Target, a DUF4252 domain-containing protein from Acinetobacter: MKKLLIIVSLILTSNVSFANNPTHGVFINGKEIDMEDTYKSLVKKLGKDSYMNWEVAGLDIHASTNEYGLSSLSVTSLKPTKHRVEVYKSKFTFNESLRSVANKLKPGCFDIIRGKGGATYSFISNTGAEGEISVVVSSTINGNPTVQQLLNARVDSVAFSYDALEPNGTCVE

Starting design, a 74-residue minibinder: MRERAERLFERIRDLADSLDSDPELERVFMLELVILGNLLRRAADDEERLERVRANLDSFAESVRHQRRRRRRR

In silico complex, binder last:
Amino acid sequence: MKKLLIIVSLILTSNVSFANNPTHGVFINGKEIDMEDTYKSLVKKLGKDSYMNWEVAGLDIHASTNEYGLSSLSVTSLKPTKHRVEVYKSKFTFNESLRSVANKLKPGCFDIIRGKGGATYSFISNTGAEGEISVVVSSTINGNPTVQQLLNARVDSVAFSYDALEPNGTCVE
Amino acid sequence: MRERAERLFERIRDLADSLDSDPELERVFMLELVILGNLLRRAADDEERLERVRANLDSFAESVRHQRRRRRRR
């Protein structure tokens, strides 16, 4: 019962979001990829994938799908690029610092992941009511960077998720 | 139900650990790992959501394996 109601709500929300809603996407070669795409429309826009991955215009793109469409979409710029990202009414590129982008996207929460090769500092911002798109942006530095170094580093990855993500870590209003 | 979520968590962690040796690929897939982990926590005891996480994880793991092979040839 509850599963069917959740599914119906997600479907109805998706149908309402056409054309006139704020964009949550990345612009590549004059085309927007976003969470309203499907596997087929991504292939039409980006070309043939390699196991749900594309390398296009200096970007690494990964999509996950479920029975209802895209469940997530991530874009990584290993080198600085000029591709525009639009979230809500905010715009940025993969050259802008994590600090600056998080200020545009707040409220949200930072969380740090430290690994053997380096650290990733992510900022999770939910964009609306229950069941709407969540956005994650991050910077990554090899080695053992400080939080200030990560905040000052460029955003090198952005991801979108249809399910609201549960923020964890240090939150700002 | 708890056991299924724990096994899926272990799979996500193992996949993340497998990327430690490839910093560029880890960077490419880091946010998908963050999302999967988050969705798993939110799935809780919902079997349908757990099945969707499992399916996404299977597909994602295949993507990771293929990209690791491809980048070794670079």

The site lay mainly on the target's strands. The binder's second helix ran from the target's Leu78 to Leu165, and its third helix passed Ser50, Tyr51 and Glu55. All structures and outcomes were computed, with no affinity measurements behind them.

## Position 71

The first mutant had alanine in place of Arg71, which formed salt bridges from the third helix to the target's Glu55 and Asp60. It was predicted to bind less avidly than the starting design, which remained the working design. Alanine made no steady contact, suggesting that this acidic patch suited a long, positive side chain.

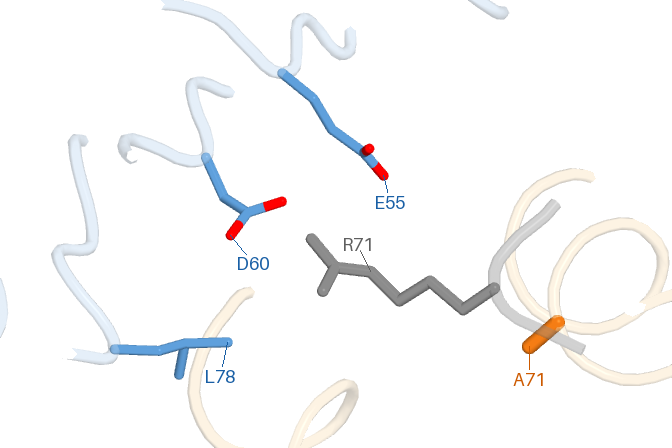
Alanine in place of Arg71 near the target's Glu55 and Asp60, with the old side chain gray, the new orange and target residues blue. Only one of the repeated predictions is pictured each time, with dashes for its possible hydrogen bonds; the description keeps to bonds found in a majority of the models.

## Positions 27, 32 and 60

Glutamate in place of Arg27 came with aspartate in place of Glu32 and isoleucine in place of Phe60. On the target, Arg27 had paired with Asp156, Glu32 had hydrogen-bonded to Ser64, Ser72 and Ser74, and Phe60 had rested against His62. By the model's reckoning, this was a far weaker binder. Asp32 bonded to His62 and Ser74, Ile60 only grazed His62, and Glu27 faced Asp156 with a like charge. Repulsion was a plausible cause, though not an isolated one.

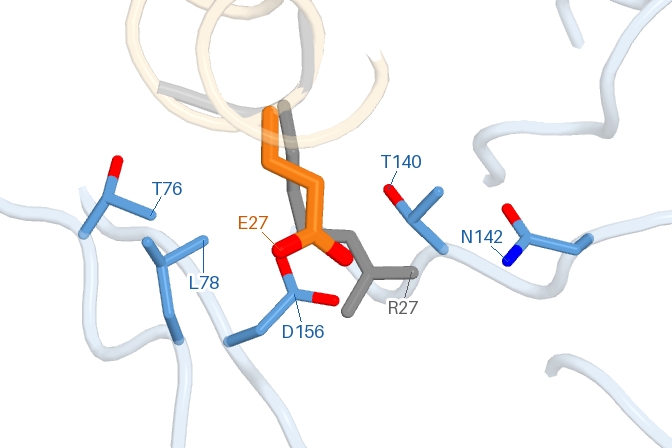
Glutamate in place of Arg27, with the target's Leu78, Thr140 and Asp156.

## Position 56

Glutamate in place of Asn56 altered a third-helix residue that had only brushed the target's Thr65 and Ser71. The predicted outcome was an improvement, and this mutant became the working design. Glu56 hydrogen-bonded to Ser71, perhaps because its longer side chain brought an acceptor within reach.

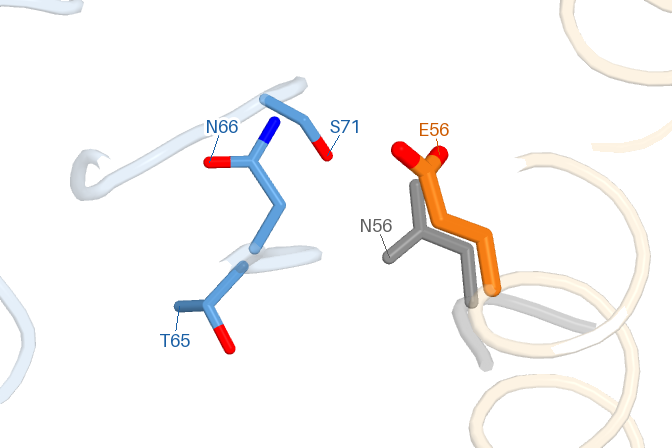
Glutamate in place of Asn56, with the target's Thr65 and Ser71.

## Position 66

Tyrosine in place of His66 enlarged a ring that hydrogen-bonded to the target's Ser50 and lay against Tyr51. Bearing this mutation, the binder was expected to bind much less strongly. Tyrosine kept both contacts, although the binder's Gln67 lost its bond to the Ser50 backbone and its Phe29 left the target's Asn53. These shifts did not clearly explain so large a loss.

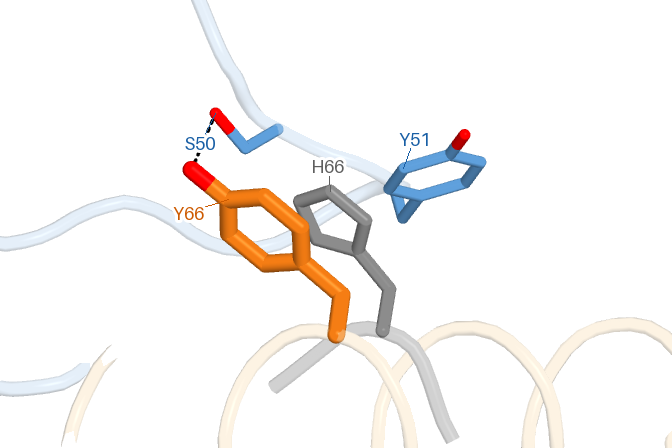
Tyrosine in place of His66, with the target's Ser50 and Tyr51.

## Position 28

Histidine in place of Val28 changed a second-helix residue nestled against the target's Asp60, Thr76 and Leu78. The modeled complex suggested greatly loosened binding. Histidine bonded to the target's Asn53 but left Thr76 and Leu78, and the binder's Arg71 lost its bridge to Glu55. The space probably suited a compact, nonpolar side chain better.

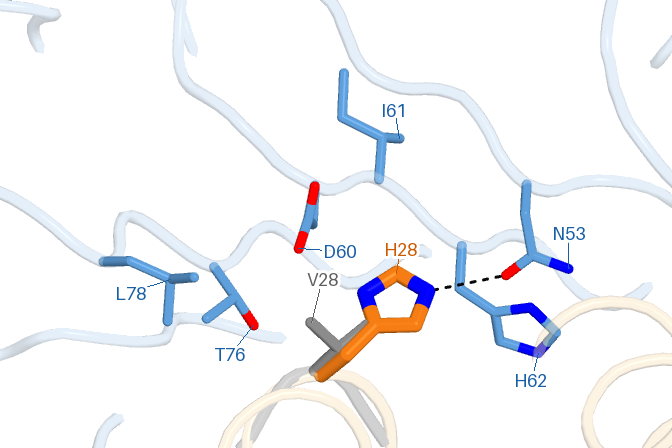
Histidine in place of Val28, with the target's Asn53, Asp60, Thr76 and Leu78.

## Position 60

Isoleucine in place of Phe60, whose ring met the target's His62, was next tested alone. The mutant was predicted to bind less avidly than the working design. Isoleucine scarcely reached His62, so a flat aromatic ring seemed the better partner for that imidazole.

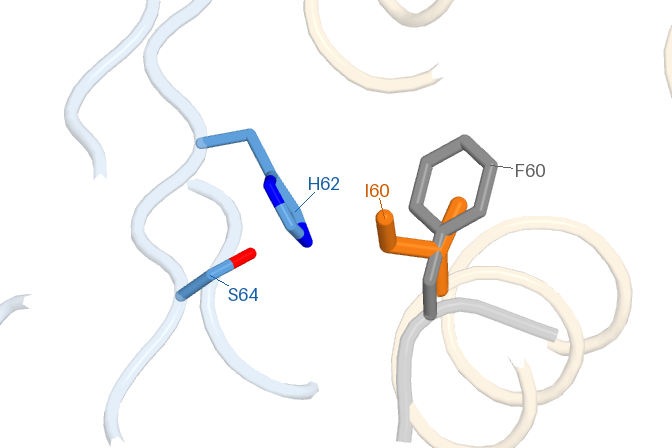
Isoleucine in place of Phe60, with the target's His62 and Ser64.

## Positions 32, 63 and 66

This mutant combined aspartate in place of Glu32, valine in place of Ser63 and tyrosine in place of His66. On the target, Glu32 had bonded to Ser64 and Ser72, Ser63 to the Tyr51 backbone, and His66 to Ser50. The model judged it a stronger binder, and it became the working design, retaining Glu56 although that residue's bond to Ser71 was lost.

Asp32 bonded to Ser74, Val63 packed against Tyr51 and His62, and Tyr66 lay on Tyr51. Nonpolar packing around the target's rings may have helped, but no single mutation could be credited. Tyr66 had fared badly alone, so its effect apparently depended on its neighbors.

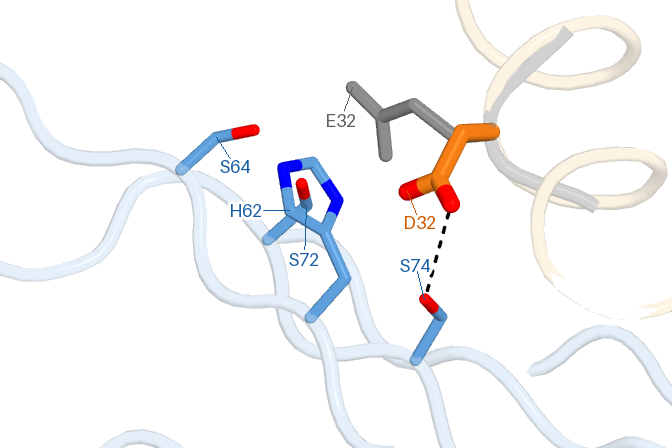
Aspartate in place of Glu32, with the target's His62, Ser64, Ser72 and Ser74.

## Positions 24, 30 and 63

Histidine in place of Glu24 accompanied glutamine in place of Met30 and serine in place of Val63. The old residues had touched, respectively, the target's Leu78, its Ile113 and Thr120, and its Tyr51 and His62. The computed outcome was a large loss. His24 and Ser63 gained hydrogen bonds, but Gln30 hardly met Thr120, and the binder's Arg71 lost both salt bridges. Polar groups may have been poor replacements for the packing at positions 30 and 63.

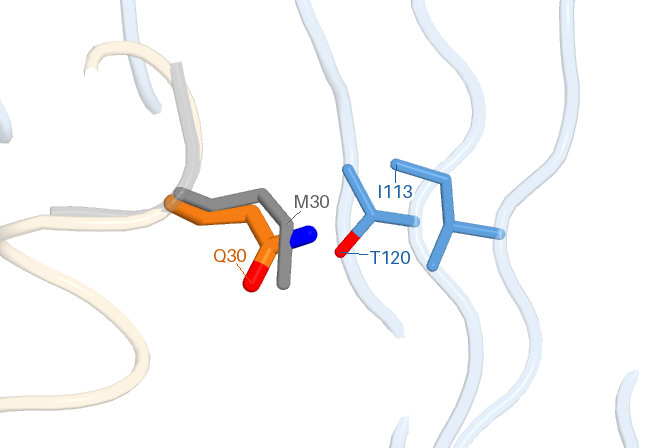
Glutamine in place of Met30, with the target's Ile113 and Thr120.

## Position 59

Arginine in place of Ser59 lengthened a third-helix residue with no steady target contact. The binder was expected to bind with about the same strength, and the mutation was not retained. Arginine only skimmed the target's Thr65, apparently finding no partner for its charge.

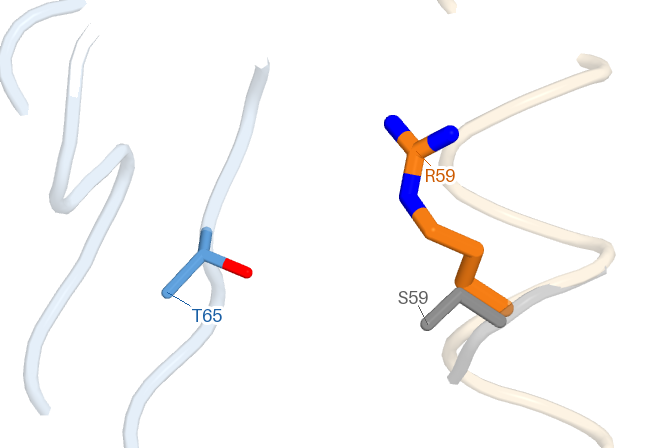
Arginine in place of Ser59, with the target's Thr65.

## Positions 24, 31 and 63

Valine in place of Leu31 joined histidine in place of Glu24 and serine in place of Val63. Leu31 had sat on the target's strands at Val136 to Ser138 and Ser157 to Ala159, Glu24 on Leu78, and Val63 on Tyr51 and His62. The modeled complex indicated much looser binding. His24 stayed on Leu78, but Val31 lost Val137, Ser138 and Val158, and Ser63 again traded packing for hydrogen bonds. Valine may have underfilled the patch, although the loss of Val63 could also have been responsible.

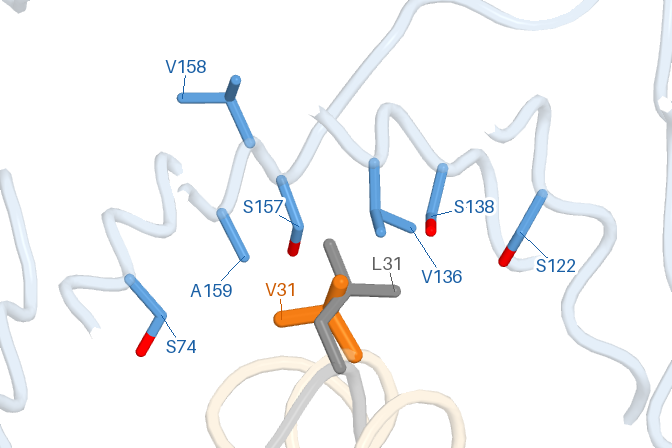
Valine in place of Leu31, with the target's Val136, Ser138 and Ser157 to Ala159.

## Positions 20, 29 and 35

This mutant had asparagine in place of both Asp20 and Phe29, and histidine in place of Ile35. These had touched, respectively, the target's Lys116, its Asn53 and His62, and its Leu165. It was predicted to bind far less avidly. The binder adopted a different pose, with Asn20 away from Lys116, Asn29 lacking steady contact and His35 bonded to the target's Thr120. Removing two hydrophobic anchors together may have unseated the second helix.

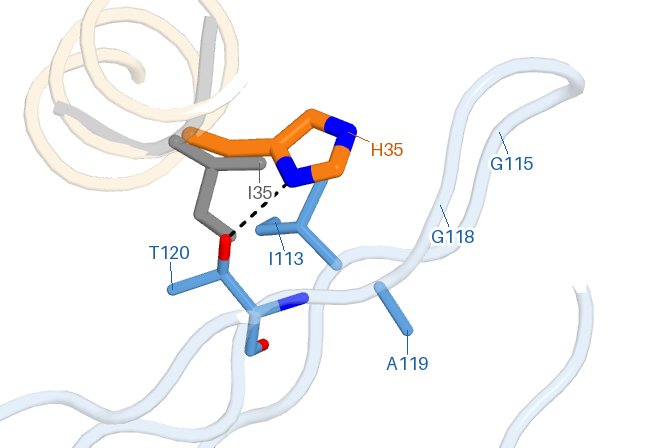
Histidine in place of Ile35 near the target's Ile113, Ala119 and Thr120, with the old binder laid onto the new pose.

## Position 24

Histidine in place of Glu24, beside the target's Leu78, was then tested alone. The model rated it about as good a binder as the working design, which was kept. Histidine held Leu78 and bonded to the target's Asp60, perhaps offsetting the loss of both salt bridges from the binder's Arg71. This pointed to the accompanying mutations as the likelier causes of the two earlier losses involving His24.

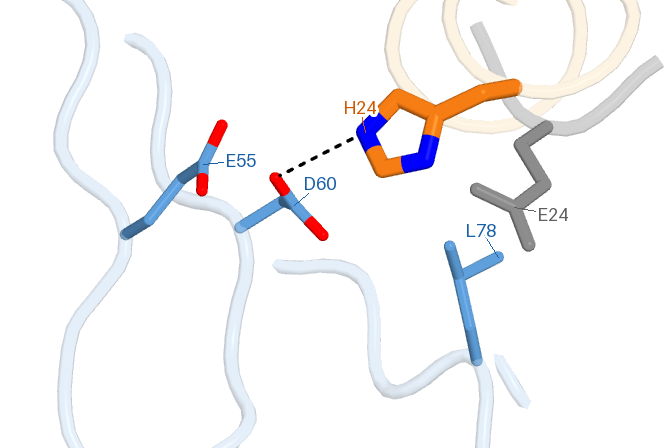
Histidine in place of Glu24, with the target's Glu55, Asp60 and Leu78.

## Positions 30, 39 and 41

Arginine in place of Met30 came with phenylalanine in place of Leu39 and methionine in place of Arg41. On the target, Met30 had met Ile113 and Thr120, Leu39 had met Asp163 and Leu165, and Arg41 had bonded to the Glu166 backbone. The predicted outcome was a large loss. Arg30 kept both contacts, but Phe39 left Leu165 and Met41 made no steady contact. A weakened hold on that loop, or a charge against Ile113, could have contributed.

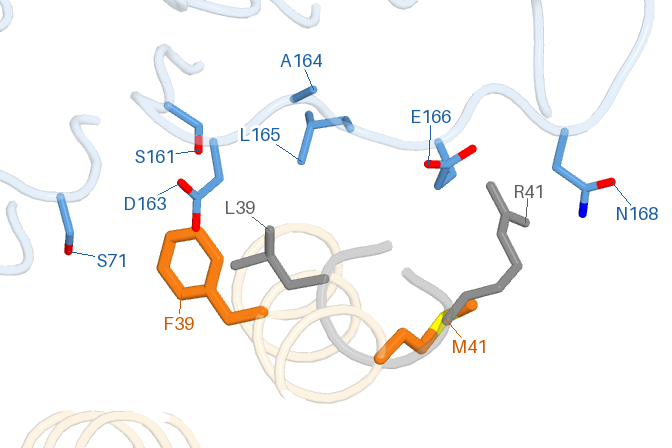
Phenylalanine in place of Leu39 and methionine in place of Arg41, with the target's Asp163 to Glu166.

## Positions 32, 52 and 62

Glutamate in place of Asp32 accompanied glutamine in place of Arg52 and phenylalanine in place of Glu62. On the target, Asp32 had bonded to Ser74, Arg52 had paired with Asp163, and Glu62 had grazed Tyr51. Bearing these mutations, the binder was expected to bind less strongly. Glu32 returned to Ser64 and Ser72, Gln52 lost contact, and Phe62 settled on Tyr51 while the binder's Val63 left it. The two may have competed for that ring, though no cause was isolated.

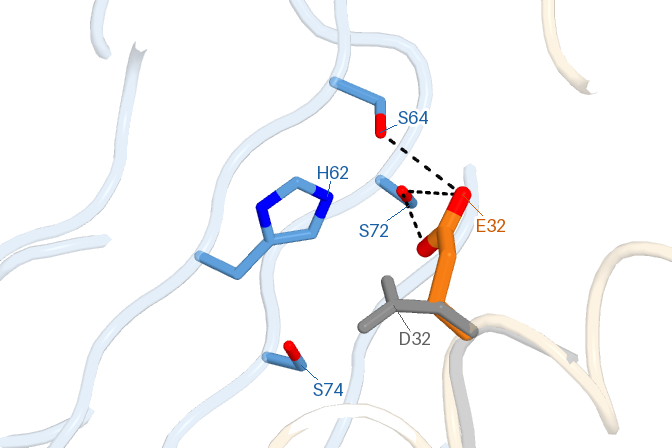
Glutamate in place of Asp32, with the target's His62, Ser64, Ser72 and Ser74.

## Positions 41, 52 and 70

Glutamate in place of Arg41 was combined with glutamine in place of Arg52 and phenylalanine in place of Arg70. The arginines had engaged, respectively, the target's Glu166 backbone, its Asp163, and its Ser50 and Glu55. The modeled complex suggested essentially unchanged binding, and the working design was kept. Glu41 brushed the target's Asn168, Gln52 hydrogen-bonded to Asp163, and Phe70 still lay against Ser50. None of these three charges appeared essential.

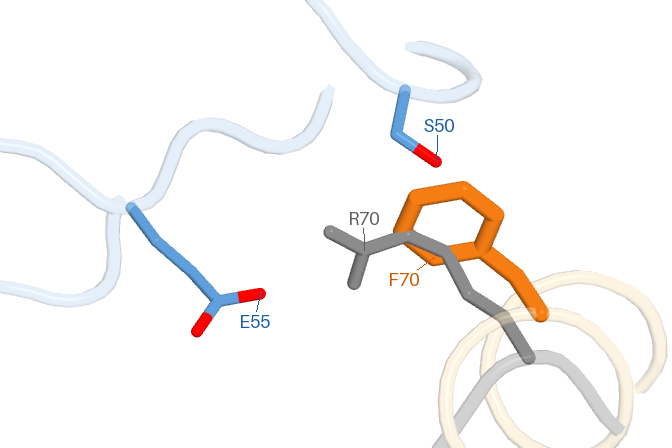
Phenylalanine in place of Arg70, with the target's Ser50 and Glu55.

## The resulting design

The best design, predicted to bind more strongly than the start, carried Asp32, Glu56, Val63 and Tyr66: MRERAERLFERIRDLADSLDSDPELERVFMLDLVILGNLLRRAADDEERLERVRAELDSFAEVVRYQRRRRRRR

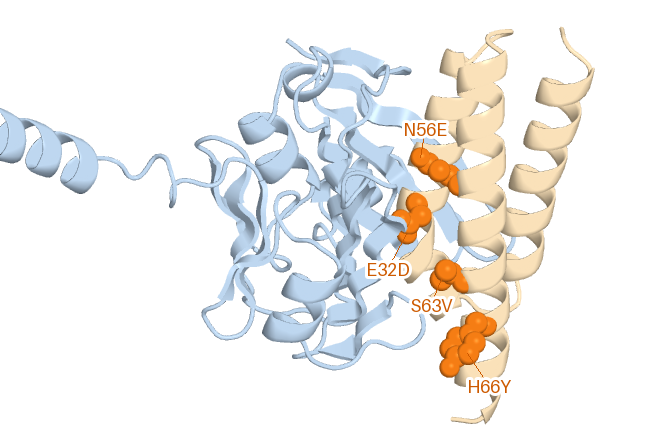
The final complex, with the target pale blue, the binder pale orange and side chains differing from the start as orange spheres.

The predictions favored a largely nonpolar second helix against the target's strands, with compact valine at binder position 28. Phe29, Met30, Leu31, Ile35 and Leu39 completed that face, although they were changed only in combinations. Around the target's His62 and Tyr51, the models preferred an aromatic ring at binder position 60, and Asp32, Val63 and Tyr66 as a set. They also favored glutamate at 56, arginine at 71 near the target's Glu55 and Asp60 and, less certainly, arginine at 27 opposite its Asp156.

Binder positions 24, 41, 52, 59 and 70 tolerated the changes noted. The predictions argued against bulky polar groups at 28, an acid at 27, tyrosine at 66 on its own, and exchanging central hydrophobic packing for hydrogen bonds.